The target is prefoldin subunit beta from Candidatus Woesearchaeota.

Target sequence: MQRIQLLEQNIQAVNMQKQQFQTQLFEIDGALKEISTSPVAYKIIGGLMMATDKDTLTKELSSKKELLELRIQTLEKQEKQLKERSKKVQDDVMHKEN

Starting nanobody, numbered sequentially along the chain: QVQLVESGGGLVQAGGSLRLSCTASGRISSNYDMAWFRQAPGKEREFLATVLWDGVTTYYMDSVKGRFTISRDKGKNTVYLQMDSLKPEDTAVYYCTAYEFNPNLNLYWGQGTQVTVSS

This is the structural model for those sequences.
Amino acid sequence: MQRIQLLEQNIQAVNMQKQQFQTQLFEIDGALKEISTSPVAYKIIGGLMMATDKDTLTKELSSKKELLELRIQTLEKQEKQLKERSKKVQDDVMHKEN
Amino acid sequence: QVQLVESGGGLVQAGGSLRLSCTASGRISSNYDMAWFRQAPGKEREFLATVLWDGVTTYYMDSVKGRFTISRDKGKNTVYLQMDSLKPEDTAVYYCTAYEFNPNLNLYWGQGTQVTVSS
Repeated sequence: MQRIQLLEQNIQAVNMQKQQFQTQLFEIDGALKEISTSPVAYKIIGGLMMATDKDTLTKELSSKKELLELRIQTLEKQEKQLKERSKKVQDDVMHKEN
Repeated sequence: QVQLVESGGGLVQAGGSLRLSCTASGRISSNYDMAWFRQAPGKEREFLATVLWDGVTTYYMDSVKGRFTISRDKGKNTVYLQMDSLKPEDTAVYYCTAYEFNPNLNLYWGQGTQVTVSS
């Protein structure tokens, strides 16, 4: 019982982290789309908004997107593995009940 | 402030090998991934390989899979790229990165190290 509860807590934590990163990925995708239609891009440095090179910002955001996608993919794999472990433990508990 | 310093680049003949290293210094969280990118003259910067914070989970682009091996020494904040069976098309500036997974999602870049593969 305690092992199942800890597994479920870990599953929930992984899922929440994945959802947070998926939200940030949507924000990056939105920013990339806006950059493609804007003549000028800005970024914030030390609390100041400064004009920045459109190509440089696009490259930075694209690199972040690619790495974030790989991290989300890892979290999806971890969530799946934890769910399989939880099911196996749950099945073992059911087997022991008379 | 985080600084990444690459080393190990140079000139090598096709079929040869090089080992790149990159050390992170400064304030960086313990929960970060490291990766290698490269940029050939006149081309876009491309992702090559990453090793995650666990030091074990890796991903490779198909173009380098089987020839390049990424590895990491967390005790030294160092990532390595072993490059074997080098081809002239591997000629590029190689960049190391560190990617912090905190709410800011900070991505840090090194200055790069040149790799030149002659035919």

Every structure here comes from a model, and every effect on binding is computed from those structures rather than measured.

Q: The binder's Tyr59, in CDR2, rests against target Leu70 and hydrogen-bonds to Thr74. Tyr59Phe: keep or toss, going by predicted binding?

A: Either. Predicted binding is about the same, so the starting design remains the running best. Phenylalanine loses the hydrogen bond but still meets Leu70, suggesting that the hydroxyl adds little at this stage.

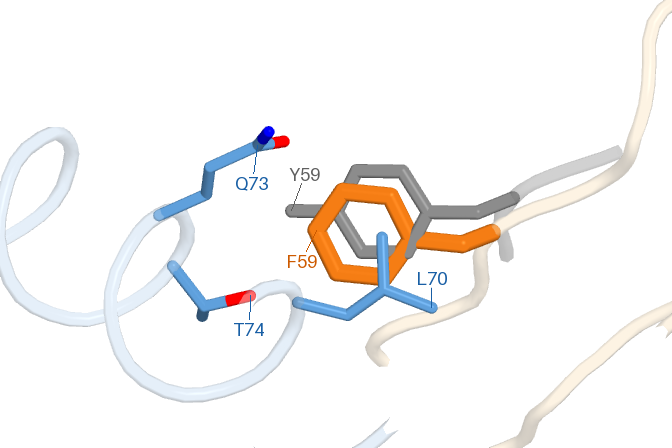
Tyr59Phe, with the old side chain in gray, the new one in orange, and target Leu70, Gln73 and Thr74 in blue. Only one of the repeated predictions is pictured each time, with dashes for its possible hydrogen bonds; the text follows the consensus of the predictions, so the two can differ.

Q: Ala35, in the binder's CDR1, just grazes target Leu67. Up, down or flat: how does Ala35Phe affect predicted binding?

A: Down. The mutant has no reliable modelled pose and is dropped. There is probably too little room for a ring where the methyl group sat.

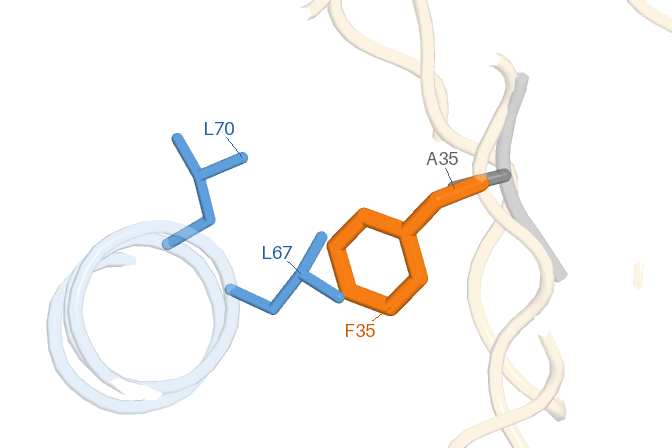
Ala35Phe laid onto the earlier design's pose, with target Leu67 and Leu70.

Q: The binder's Tyr99, in CDR3, lies against target Lys64, Leu67 and Leu68 and hydrogen-bonds to the Lys64 backbone. Would Tyr99Phe be a predicted upgrade?

A: Yes, a large one, and this mutant becomes the running best. The ring keeps the same neighbors without the hydrogen bond. Elsewhere, binder Trp109 gains a hydrogen bond to target Glu60, while binder Leu105 loses touch with Leu68. Burying a hydroxyl costs it its bonds to water, so a purely nonpolar ring may suit this leucine-rich patch better.

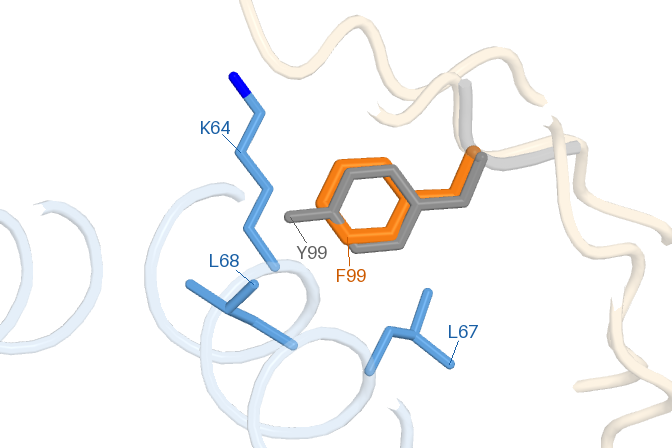
Tyr99Phe beside target Lys64, Leu67 and Leu68.

Q: Thr57, in the binder's CDR2, makes only light contact with target Thr74. Does the prediction say to keep or toss Thr57Gly?

A: Toss; predicted binding worsens. Glycine has no lasting contact with the target. Binder Trp53 also comes away from target Arg71, and binder Tyr59 from Gln73. Glycine's flexibility may loosen CDR2, which would explain losses beyond the mutated position.

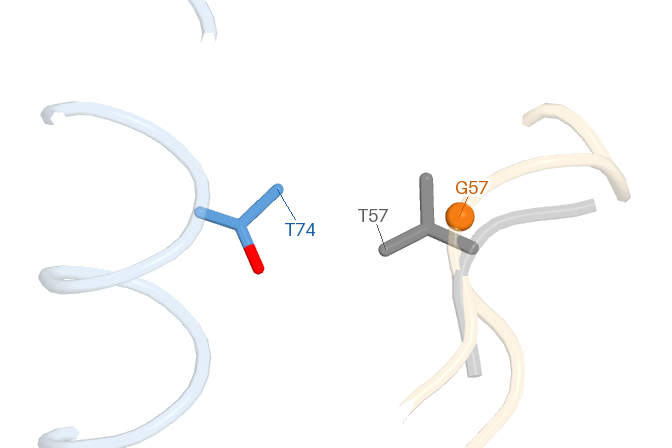
Thr57Gly near target Thr74.

Q: In the running best, CDR3's Phe101 contacts target Phe21, Leu68 and Arg71. Does Phe101Leu send predicted binding up, down or neither?

A: Up, and the running best now carries Leu101 along with Phe99. Leucine keeps Phe21 and Arg71, while binder Leu105 takes over the contact with Leu68. Arg71 gains binder Leu52 as a neighbor but loses Trp53 and a hydrogen bond from Asn31. A smaller side chain that is still hydrophobic may let the surrounding residues settle more comfortably.

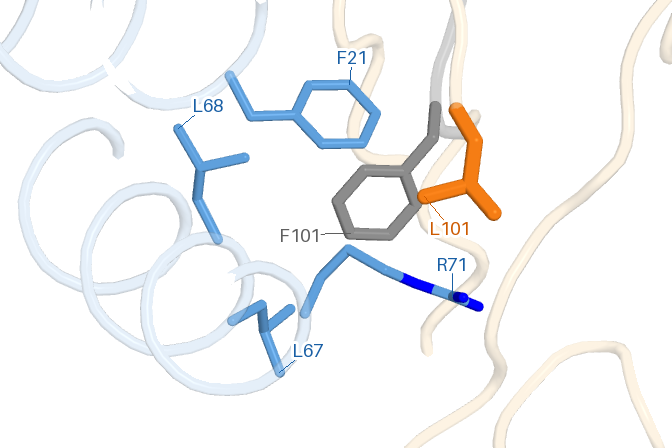
Phe101Leu among target Phe21, Leu67, Leu68 and Arg71.

Q: The binder's Leu101 now sits against target Phe21 and Arg71. Suppose it becomes serine: is Leu101Ser expected to be an upgrade?

A: No, a predicted downgrade, so leucine stays. Serine hardly reaches either residue. Arg71 picks up contact with binder Phe99 and hydrogen bonds to the backbone of Phe99 and Glu100, but loses Leu52. The new bonds apparently cannot replace the nonpolar contact. Of the three residues seen here, leucine seems to balance coverage and bulk best.

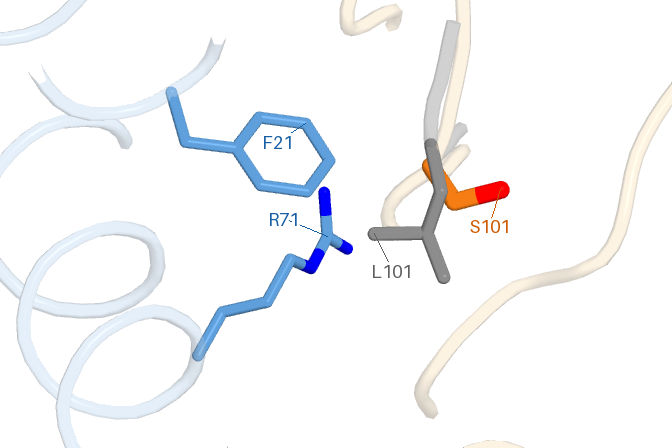
Leu101Ser beside target Phe21 and Arg71.

Q: Asn104, in the binder's CDR3, brushes target Gln24 and Lys64. Asn104Ser: keep or toss, as far as modelled binding goes?

A: Either. Modelled binding hardly moves, and the running best is unchanged. Serine makes no consistent contact with the target, so the asparagine's faint contacts were probably worth little.

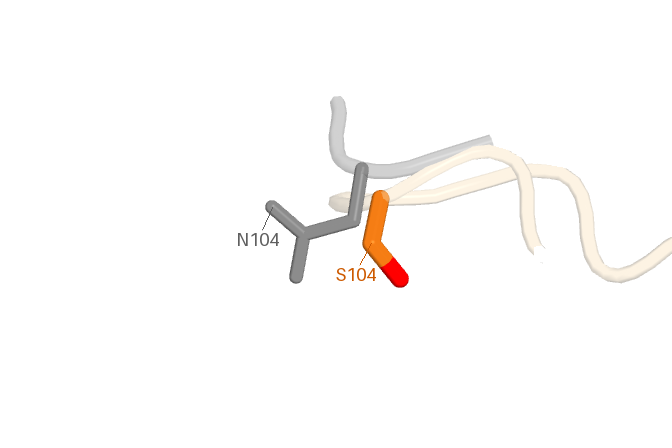
Asn104Ser, with no target residue close enough to be drawn.

Q: Asn104Tyr puts a ring in place of the same binder asparagine, at the fringe of target Gln24 and Lys64. Is predicted binding up, down or flat?

A: Flat, and Asn104 stays. Tyrosine only skims Lys64. A salt bridge appears elsewhere, between binder Glu44 and target Lys59, with no evident net benefit. Position 104 probably faces mostly solvent, where size matters little.

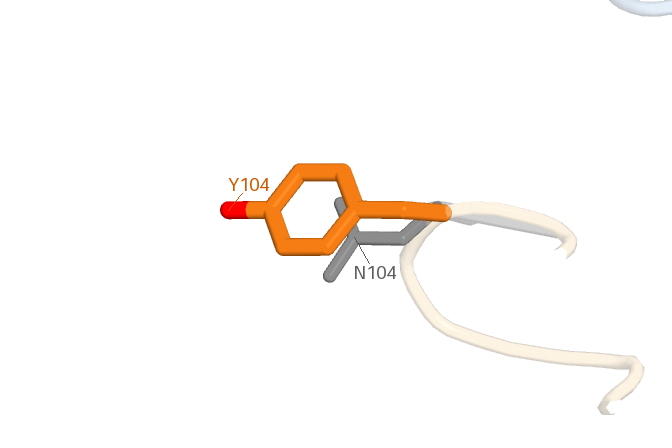
Asn104Tyr, with no target residue near enough to show.

Q: The binder's Asp33, in CDR1, forms a salt bridge with target Arg71. Would swapping in Asp33Glu upgrade predicted binding?

A: No, it is a large downgrade and is discarded. The model cannot place this mutant on the target with confidence. Glutamate keeps the charge but is one carbon longer, which suggests that the salt bridge needs the right reach as well.

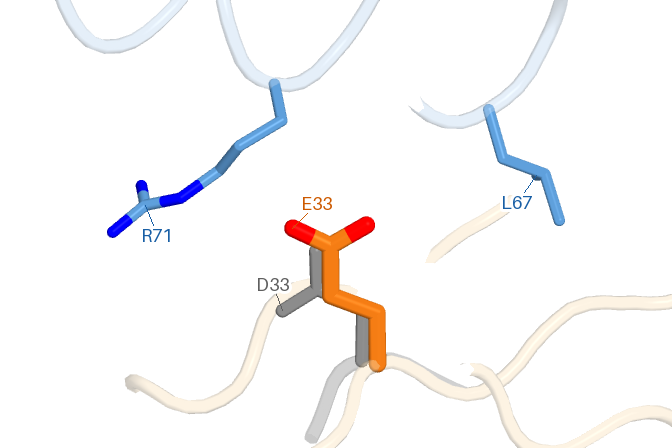
Asp33Glu beside target Leu67 and Arg71.

Q: Leu105, in the binder's CDR3, nestles against target Phe21, Gln24 and Leu68, and its backbone hydrogen-bonds to Lys64. On predicted binding, is Leu105His one to keep or toss?

A: Toss; predicted binding falls sharply. Histidine retains the backbone bond and the Gln24 contact, and even adds a hydrogen bond to Gln24, but it loses Phe21 and Leu68. Covering those hydrophobic residues appears to be worth much more than the added polar bond.

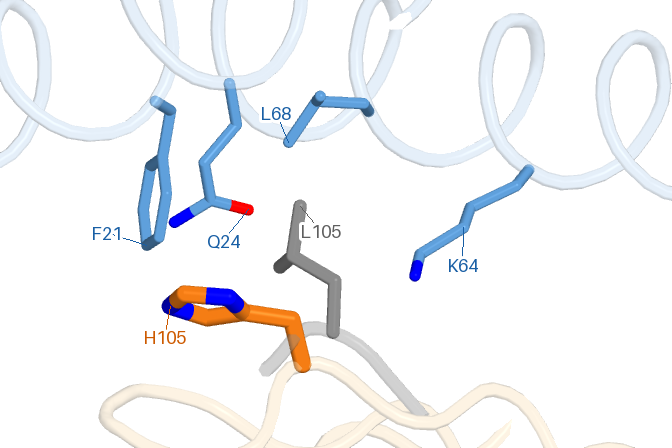
Leu105His among target Phe21, Gln24, Lys64 and Leu68.

Q: The binder's Leu107, also in CDR3, lies along target Ser63, Lys64 and Leu67. Up, down or flat: what is predicted for Leu107Lys?

A: Far down, so leucine stays. No dependable pose emerges for the mutant. Lysine would bring a positive charge close to Lys64 and cover Leu67 less well, and either could account for the drop.

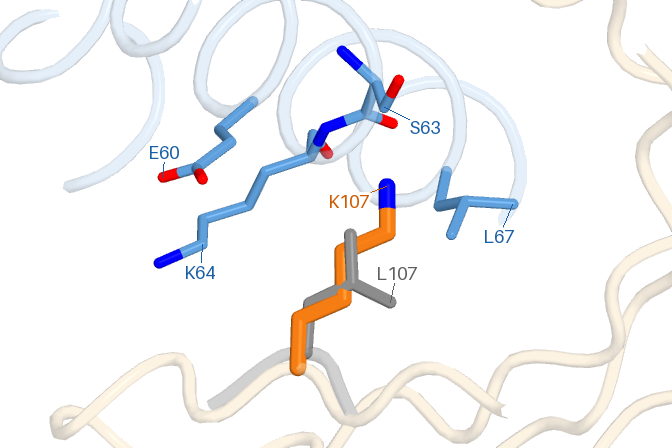
Leu107Lys laid onto the earlier design's pose, with target Glu60, Ser63, Lys64 and Leu67.

Q: Suppose Asp33Trp replaces the CDR1 aspartate that pairs with target Arg71. Does the model call that an upgrade?

A: No, a severe downgrade in predicted binding, and the mutant is set aside. Its placement on the target is uncertain. Tryptophan can stack against arginine in other settings, but here it removes the charge partner and is probably too big for the space.

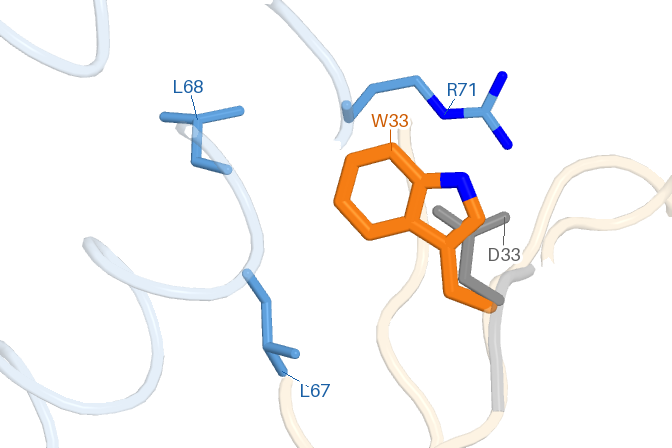
Asp33Trp laid onto the earlier design's pose, with target Leu67, Leu68 and Arg71.

Q: Leu52, in the binder's CDR2, touches target Arg71 and Thr74. Leu52Gln: keep or toss, judged by computed binding?

A: Keep; computed binding improves, and Gln52 joins Phe99 and Leu101 in the running best. Glutamine preserves both contacts and adds a hydrogen bond to Thr74. This part of the target helix is polar, so a slender side chain with an amide tip plausibly matches it better than leucine does.

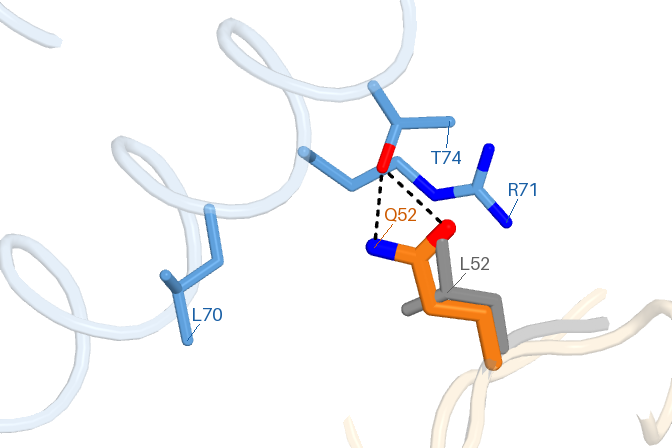
Leu52Gln beside target Leu70, Arg71 and Thr74.

Q: In this new running best, binder Asp33 still has its salt bridge to target Arg71. Does Asp33Ser leave predicted binding up, down or flat?

A: Down, by a wide margin, and aspartate stays. The binder adopts a different pose, in which serine hydrogen-bonds to target Asn10. Serine is small, so crowding alone cannot explain the results at this position. Together, the three replacements suggest that a short, negatively charged side chain anchors the pose.

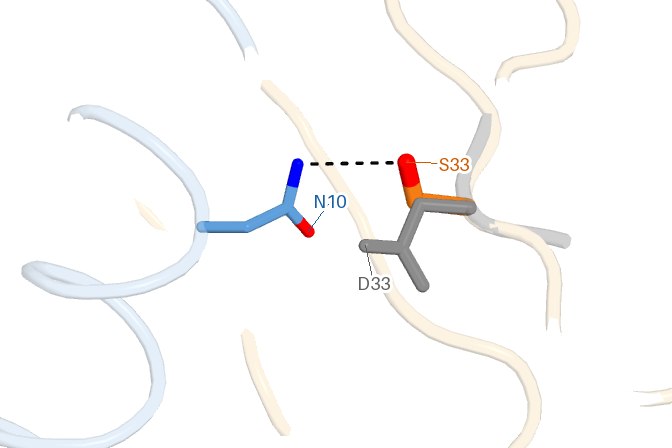
Asp33Ser with the old binder laid onto the new pose, showing target Asn10.

Q: CDR3's Asn104 now has only a glancing contact with target Lys64. Would Asn104Lys be an upgrade in the prediction?

A: No, more of a wash, and the running best stands. Lysine finds no stable partner on the target. Binder Gln52 gains a hydrogen bond to Arg71 and Leu101 regains contact with Phe21, while the backbone of binder Pro103 loses its bond to Gln24. Tolerance of serine, tyrosine and lysine alike fits an exposed position.

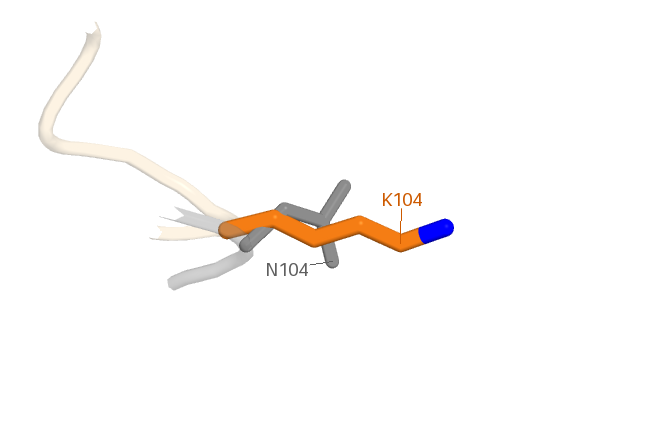
Asn104Lys, with no target residue within drawing range.

Q: Thr97, at the base of the binder's CDR3, only just reaches target Leu67. Keep or toss Thr97Tyr, on predicted binding?

A: Toss; predicted binding is much worse. The pose shifts, leaving tyrosine in slight contact with target Ala13, Val14 and Gln17. Binder Leu107 loses Leu67, Trp109 loses Ser63, and Tyr59 loses its hydrogen bond to the Thr74 backbone. As at position 35, a ring near Leu67 probably lacks room, and here it seems to push the binder out of place.

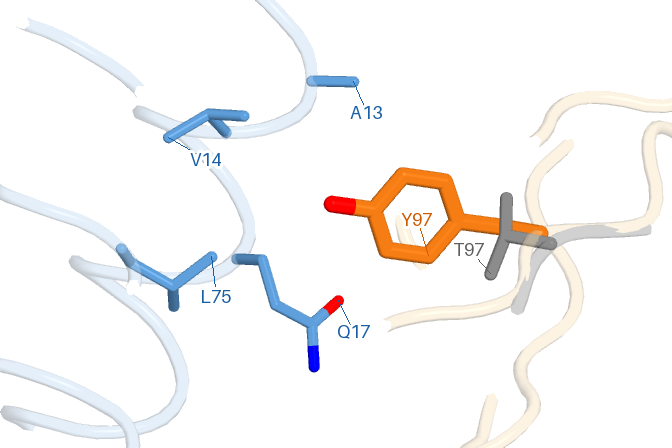
Thr97Tyr with the old binder laid onto the new pose, showing target Ala13, Val14, Gln17 and Leu75.

Q: The binder's Gln52, in CDR2, contacts target Arg71 and Thr74 and hydrogen-bonds to the latter. Up, down or flat: where does Gln52Tyr take predicted binding?

A: Down, so glutamine stays. Tyrosine makes the same contacts, hydrogen bond included, and binder Asp33 and Leu101 gain packing against Arg71 and Phe21 respectively. However, binder Tyr59 loses Gln73 and its hydrogen bonds to Thr74. The larger ring may displace this neighbor, so a hydrogen bond from position 52 seems to help only when the side chain also fits.

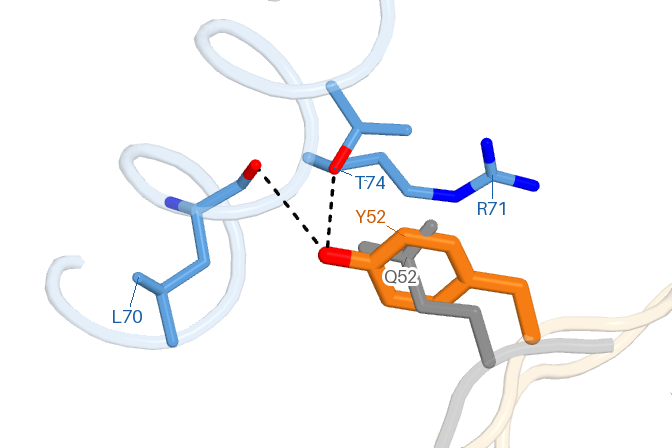
Gln52Tyr beside target Leu70, Arg71 and Thr74.

The best design overall carries Leu52Gln, Tyr99Phe and Phe101Leu. It is predicted to bind far better than the starting nanobody, though confidence in its modelled interface is only moderate.

Final sequence: QVQLVESGGGLVQAGGSLRLSCTASGRISSNYDMAWFRQAPGKEREFLATVQWDGVTTYYMDSVKGRFTISRDKGKNTVYLQMDSLKPEDTAVYYCTAFELNPNLNLYWGQGTQVTVSS

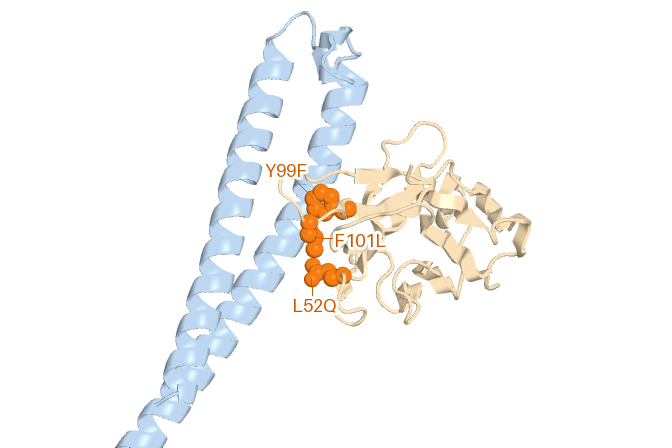
The whole final complex, with the target in pale blue, the binder in pale orange, and side chains that differ from the start as orange spheres.

The predictions favor a binder that covers the hydrophobic patch formed by target Phe21, Leu67, Leu68 and Leu70 with nonpolar side chains. In CDR3, that means phenylalanine at 99 and leucine at 105 and 107, with another leucine at 101 beside target Arg71. The binder's framework residues Phe37, Phe47 and Trp109 also lie along the helix between target Ser63 and Leu70, though no mutation tests them.

At the polar end of the site, the predictions favor aspartate at binder position 33 to pair with target Arg71, and glutamine at 52 to hydrogen-bond with Thr74. Position 59 keeps its ring against Leu70, with a hydroxyl that was optional in the starting design, and position 104 accepts varied side chains.

The changes to avoid, by these predictions, are replacing Asp33, even with glutamate; putting bulky rings at 35, 52 or 97; using glycine at 57; and bringing polar or charged groups to 99, 101, 105 or 107, where a hydrogen bond appears to be a poor trade for well-fitting nonpolar contact.